Edits to a nanobody directed at a Sphingomonas MarR-type protein

The starting design is a 122-residue nanobody (VHH) that sits against the helices and N-terminal loop of its target, an HTH marR-type domain-containing protein from Sphingomonas. All complexes described here are computer models, and the outcomes are predictions drawn from them, not measurements.

Target sequence: MFVEPRWDMLLDLYVARLKELKISVSSLCVAANIPTTTALRHIAELVQHGEIKRTPDPTDQRRAFLDLSDHTFARMNDWIDHCL

Starting design: QVQLQESGGGLVQAGGSLRLSCAASGNIFIIASIGWYRQAPGKERELVAGIIGTRFTLYADSVKGRFTISRDNAKNTVYLQMNSLKPEDTAVYYCAVSSYYSFLRTGRPHYWGQGTQVTVSS

Predicted structure:
Amino acid sequence: MFVEPRWDMLLDLYVARLKELKISVSSLCVAANIPTTTALRHIAELVQHGEIKRTPDPTDQRRAFLDLSDHTFARMNDWIDHCL
Amino acid sequence: QVQLQESGGGLVQAGGSLRLSCAASGNIFIIASIGWYRQAPGKERELVAGIIGTRFTLYADSVKGRFTISRDNAKNTVYLQMNSLKPEDTAVYYCAVSSYYSFLRTGRPHYWGQGTQVTVSS
């Protein structure tokens, strides 16, 4: 069975959203357990396609936070209800 | 299209163990979730154990500490190790999978196996 890192990233952000936790770009890359350049590319793709939102940290220019878009959060709720 | 085949059910005495297997075949390149469900006569189907993505596992409270879900990605197979079995564990056990592509394509195939009977005698 194949693993999809973007699915795990969306799941990590979904859980964070439910817990009202902020997740940084670097934390998500570490959690993905894949090469950092690959993880950053996946994150950029998800942002470009509107699945997640990137917000710079106003107190630290080297840090940005990630969150699901409201659209993706709603789709994941719907998917979880039908698959679990 | 995905096909699932359960095996490993049977009759066992209370306190015994069984290991269920679910072999997946067909076009299952990316799995979003895998679960074991059970349905006893006259009751609704309930989730027993599940794996979501690579890192999230969950268990029904009634089986925590006794059952373990695992998978072998090379064999496209999911296992349910059932220890310390009780008569109330008697049910038809089903495995089910959802693919990542059903999320991407808005289709929602939830593929189910045919089921395997587990009977626990006192």

Numbering is sequential along each chain, not by an antibody scheme. The binder's CDR1 and nearby framework cover target Met1 and Phe2, while its Ala32 rests against target Trp7 and Trp79. In CDR2, Ile52 meets target Leu11 and Leu84, Thr54 hydrogen-bonds to target Asp8, and Arg55 forms a salt bridge with target Asp12. CDR3 lies along the target's helix from Arg75 to Cys83 and also reaches Glu4 and Trp7. Each round modifies the incumbent, the best design so far.

Round 1. With leucine in place of Ser33 in CDR1, the modelled interface deteriorates. The serine only grazes target Trp79 and Cys83, and the variant cannot be placed reliably. There may be too little room here for a branched hydrophobic side chain.

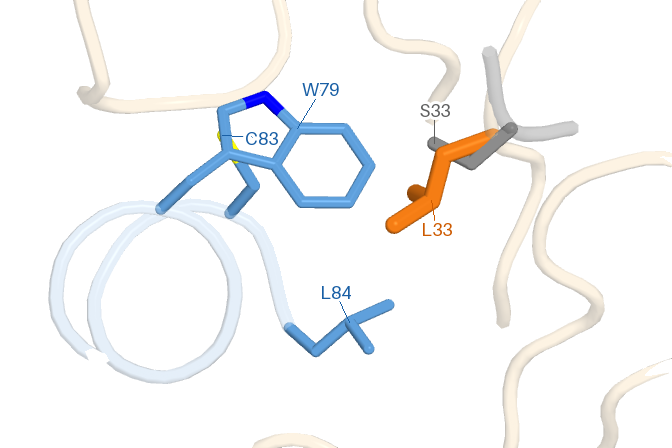
Leucine in place of Ser33 near target Trp79, Cys83 and Leu84, with the old side chain gray, the new one orange and target residues blue. Here and below, any dashes link polar atoms that lie close in one sampled model; some don't hold up in repeat predictions, and the text doesn't count them.

Round 2. Glycine in place of Ser98 in CDR3 is predicted to be harmful. The serine lies against target Trp79 and Cys83. Glycine would remove that side chain and could loosen the loop, though the variant's pose is too uncertain to confirm this.

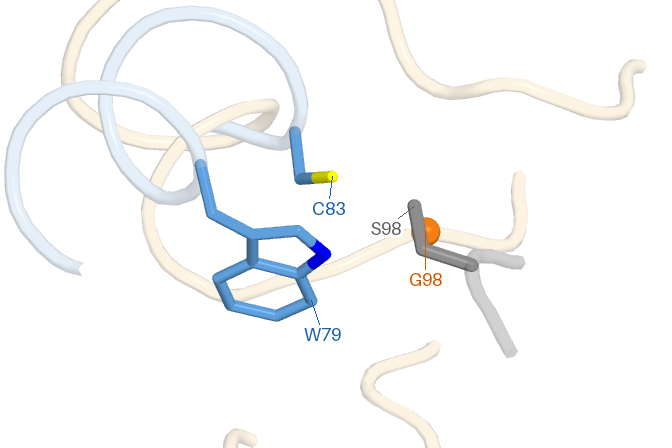
Glycine in place of Ser98, overlaid on the earlier pose beside target Trp79 and Cys83.

Round 3. Serine in place of Gly53 in CDR2 is predicted to be harmless, but offers no gain and is not kept. The glycine brushes target Trp7, Asp8 and Leu11. Without a dependable pose for the variant, it is unclear what the added hydroxyl does.

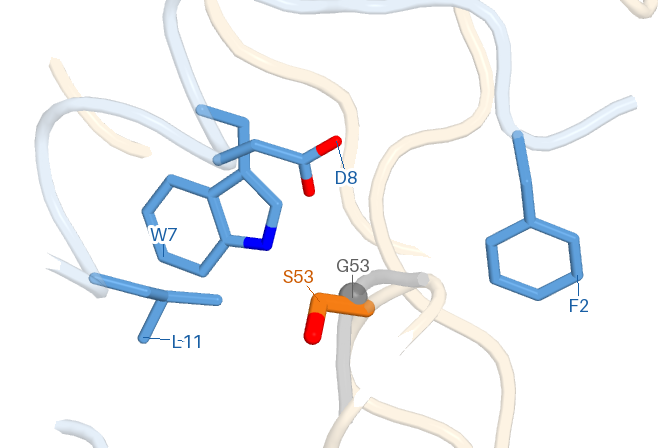
Serine in place of Gly53, with target Phe2, Trp7, Asp8 and Leu11.

Round 4. Alanine in place of Tyr100 in CDR3 makes the design less likely to bind, by the model. The tyrosine leans on target Glu4 and Trp7, a surface that a methyl group probably cannot cover. The variant's own contacts are unresolved.

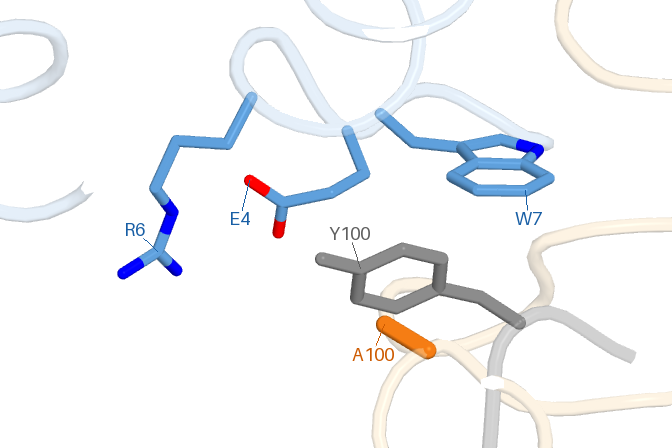
Alanine in place of Tyr100, with target Glu4, Arg6 and Trp7.

Round 5. With serine in place of Phe56 in CDR2, the modelled interface deteriorates. The phenylalanine has no consistent partner on the target and the variant has no settled pose, so contacts do not explain the result.

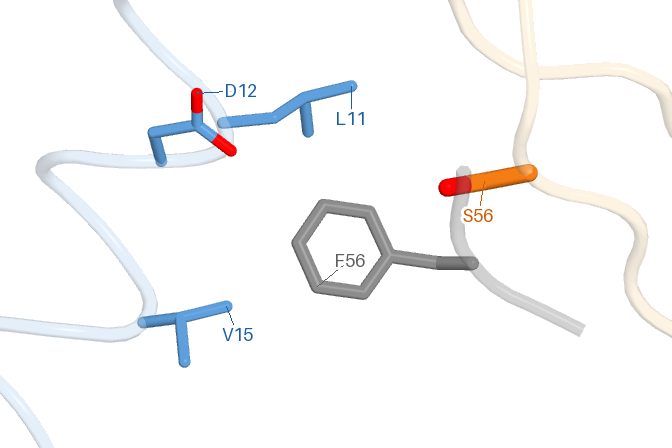
Serine in place of Phe56, with target Leu11, Asp12 and Val15.

Round 6. Tyrosine in place of Gly53 is predicted to be harmful, and the starting design remains the incumbent. The variant's placement is uncertain. Since serine is tolerated, the space beside target Trp7, Asp8 and Leu11 may admit a small side chain but not a ring.

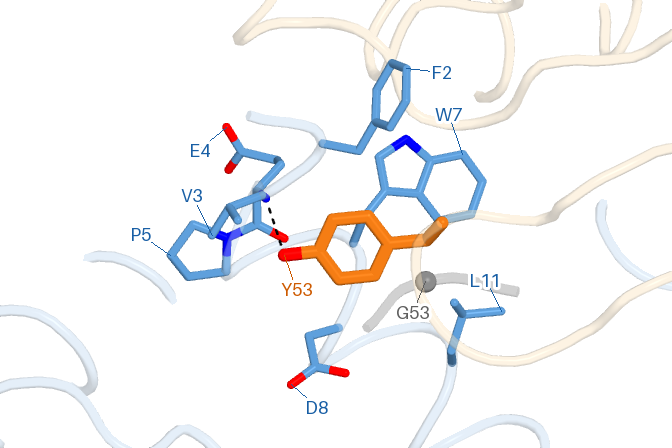
Tyrosine in place of Gly53, with target residues including Trp7, Asp8 and Leu11.

Round 7. Tyrosine in place of Phe56 makes the design far more likely to bind, by the model, and this variant becomes the incumbent. Where phenylalanine holds no lasting contact, tyrosine rests on target Leu11 and Val15 and hydrogen-bonds to target Asp12. The added hydroxyl plausibly anchors the ring over the hydrophobic patch. The gain comes even though binder Phe29 loses its packing against target Phe2, and binder Asn73 releases target Met1.

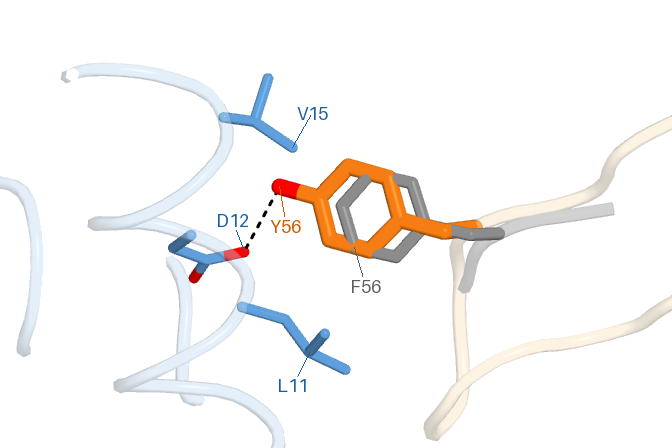
Tyrosine in place of Phe56, with target Leu11, Asp12 and Val15.

Round 8. With phenylalanine in place of Ile52, glutamine in place of Tyr56 and leucine in place of Ser102, the modelled interface deteriorates sharply. The pose shifts, and binder residue 52 keeps target Leu11 and Trp79 but exchanges Trp7 and Leu84 for Ile80. The glutamine retains the tyrosine's contacts, whereas the leucine gives up the serine's hydrogen bond to target Trp79. Binder Ala32 also leaves target Trp79, and binder His110 leaves target Cys83. No single edit can be blamed.

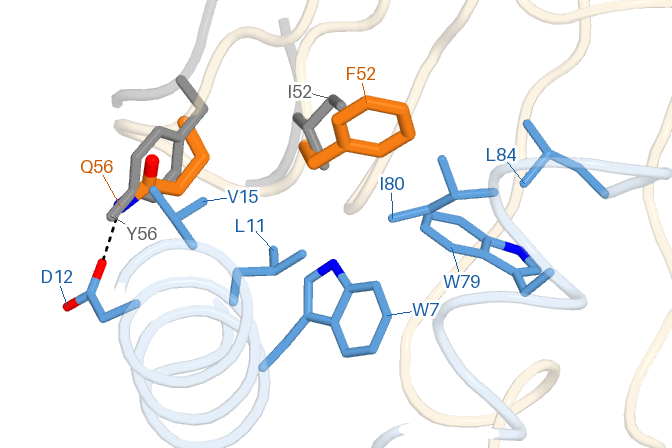
Phenylalanine in place of Ile52 and glutamine in place of Tyr56, with target residues including Leu11, Asp12 and Trp79.

Round 9. Serine in place of Ile52, phenylalanine in place of Gly53 and threonine in place of Leu104 are together predicted to be very harmful. No reliable pose emerges. The isoleucine contacts target Trp7, Leu11, Trp79 and Leu84, while the leucine only skims target Arg75. Lost hydrophobic contact at binder position 52 and crowding at 53 are both plausible causes, but neither is isolated.

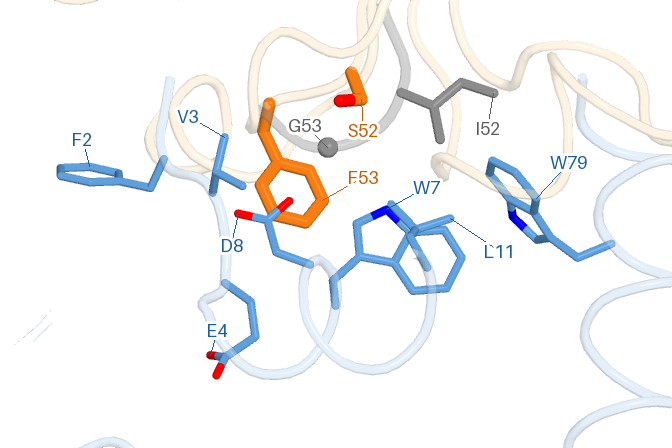
Serine in place of Ile52 and phenylalanine in place of Gly53, overlaid on the earlier pose near target Trp7, Asp8, Leu11 and Trp79.

Round 10. Leucine in place of Ala32, asparagine in place of Ser33 and threonine in place of His110 leave the design far less likely to bind, by the model. The leucine keeps touching target Trp7 and reaches Phe2 and Glu4, but lacks the alanine's backbone hydrogen bond to Trp7 and its contact with Trp79. The asparagine stays against target Trp79 and adds a hydrogen bond to Trp7, while the threonine loses the histidine's hold on target Cys83. The new contacts apparently do not offset the combined losses.

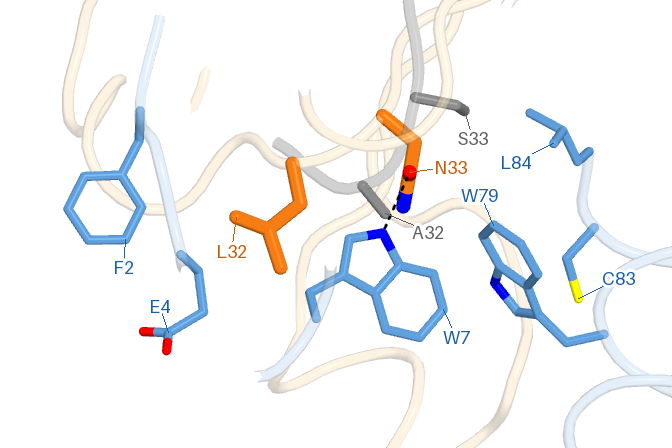
Leucine in place of Ala32 and asparagine in place of Ser33, with target residues including Phe2, Trp7 and Trp79.

Round 11. Asparagine in place of Tyr56 is predicted to be very harmful. The variant has no trustworthy pose. Asparagine can form hydrogen bonds, but is probably too short to cover target Leu11 and Val15 while reaching Asp12, as tyrosine and glutamine do.

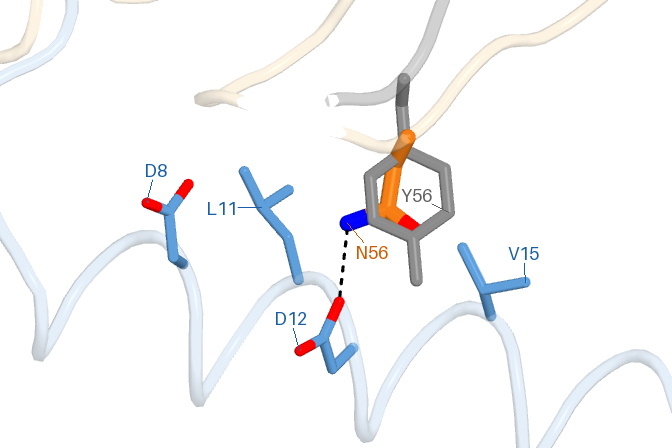
Asparagine in place of Tyr56, with target Asp8, Leu11, Asp12 and Val15.

Round 12. With valine in place of Phe103 in CDR3, the modelled interface deteriorates greatly. The phenylalanine nestles among target Trp7, Leu10, Arg75, Met76 and Trp79, and its backbone hydrogen-bonds to Arg75. Valine keeps only the tryptophans, suggesting that it underfills the pocket. Binder Tyr100 also parts from target Glu4, and binder His110 from target Cys83.

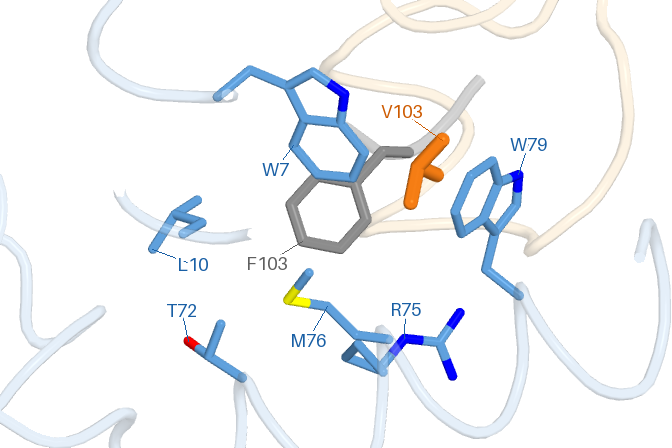
Valine in place of Phe103, with target Trp7, Leu10, Thr72, Arg75, Met76 and Trp79.

Round 13. Alanine in place of Ser33 makes the design far less likely to bind, by the model. In the incumbent the serine sits against target Trp79; the variant cannot be positioned with confidence. As leucine also fares poorly, the hydroxyl itself may matter, although no hydrogen bond to the target accounts for this.

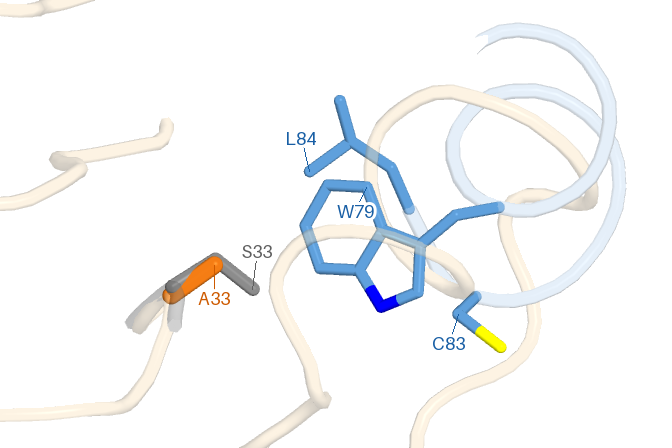
Alanine in place of Ser33, overlaid on the earlier pose beside target Trp79, Cys83 and Leu84.

Round 14. Leucine in place of Phe103 is predicted to be very harmful. It preserves contact with target Trp7, Met76 and Trp79 and the backbone hydrogen bond to Arg75, but loses the packing against Leu10 and Arg75. Binder Ala32 slips off target Trp79, and binder His110 loses its hydrogen bond to target Cys83. Taken with valine, this suggests that the pocket needs the ring's size and flat shape as well as its hydrophobicity.

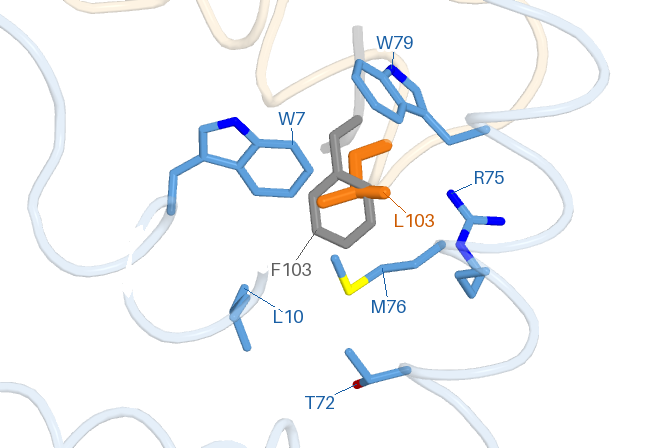
Leucine in place of Phe103, with target Trp7, Leu10, Thr72, Arg75, Met76 and Trp79.

Round 15. With threonine in place of Ile28, serine in place of Thr54 and phenylalanine in place of Thr106, the modelled interface improves, and all three edits join Tyr56 in the incumbent. Binder residue 28 still touches target Phe2, and the serine keeps the hydrogen bonds to target Asp8 while giving up Val3. Binder Ile31 picks up target Val3, and binder Ile52 loses target Trp7. Neither side chain at binder position 106 engages the target consistently. These contacts do not clearly explain the gain, which belongs to the edits as a set.

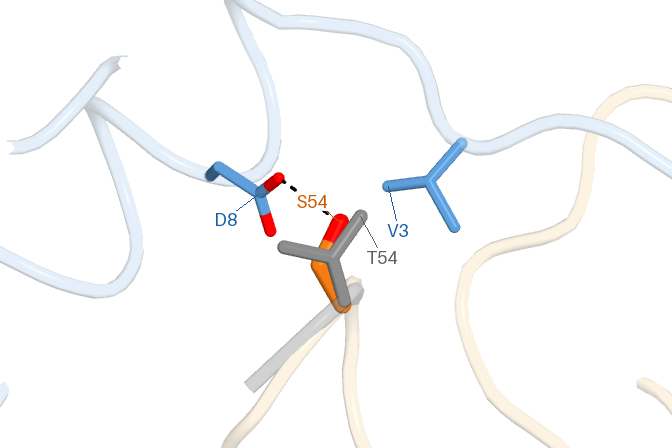
Serine in place of Thr54, with target Val3 and Asp8.

Round 16. Leucine in place of Arg105 in CDR3 makes the design far less likely to bind, by the model. Neither side chain has a stable target contact, yet binder Ala24, Phe29 and Ile30 lose contacts with target Met1, Phe2 and Glu4, respectively. The effect seems indirect, perhaps acting through loop conformation.

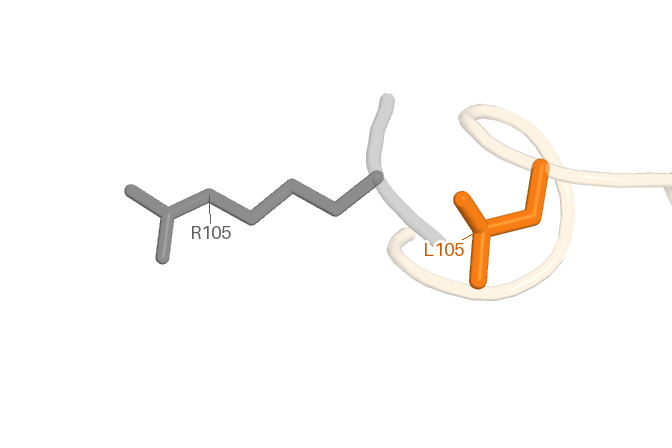
Leucine in place of Arg105, with the earlier binder overlaid on the new pose and no target residue near enough to draw.

The best design overall is that of round 15, which carries Thr28, Ser54, Tyr56 and Phe106. Its interface is predicted with confidence, and by the model it is far more likely to bind than the starting design.

Final design: QVQLQESGGGLVQAGGSLRLSCAASGNTFIIASIGWYRQAPGKERELVAGIIGSRYTLYADSVKGRFTISRDNAKNTVYLQMNSLKPEDTAVYYCAVSSYYSFLRFGRPHYWGQGTQVTVSS

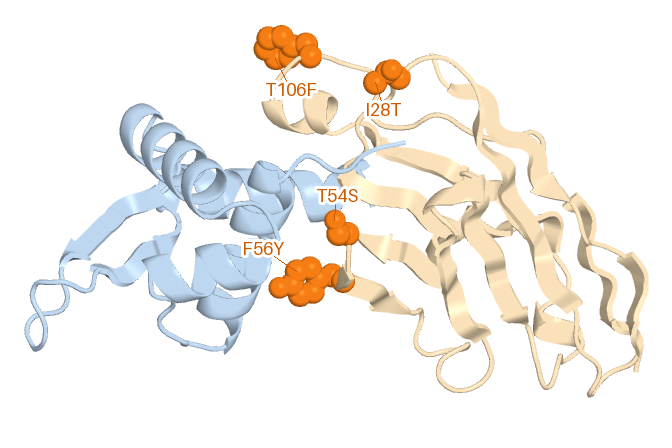
The final complex, with the target pale blue, the binder pale orange and side chains that differ from the start as orange spheres.

Against this target, the predictions favor aromatic anchors at binder positions 56 and 103: a tyrosine that covers target Leu11 and Val15 while bonding to Asp12, and a phenylalanine that fills the pocket of target Trp7, Leu10, Arg75, Met76 and Trp79. They also favor keeping binder Tyr100 against target Glu4 and Trp7, along with binder Ser33, Ser98 and Arg105, although the arginine has no steady partner on the target.

The best model also meets target Asp8 and Asp12 with a small hydroxyl residue at binder position 54 and arginine at 55. It holds binder Ala32 and Ile52 on the hydrophobic face and binder His110 at target Cys83, though these three are edited only in combination. The predictions disfavor a ring at binder position 53, short polar side chains at 56 and smaller aliphatic ones at 103.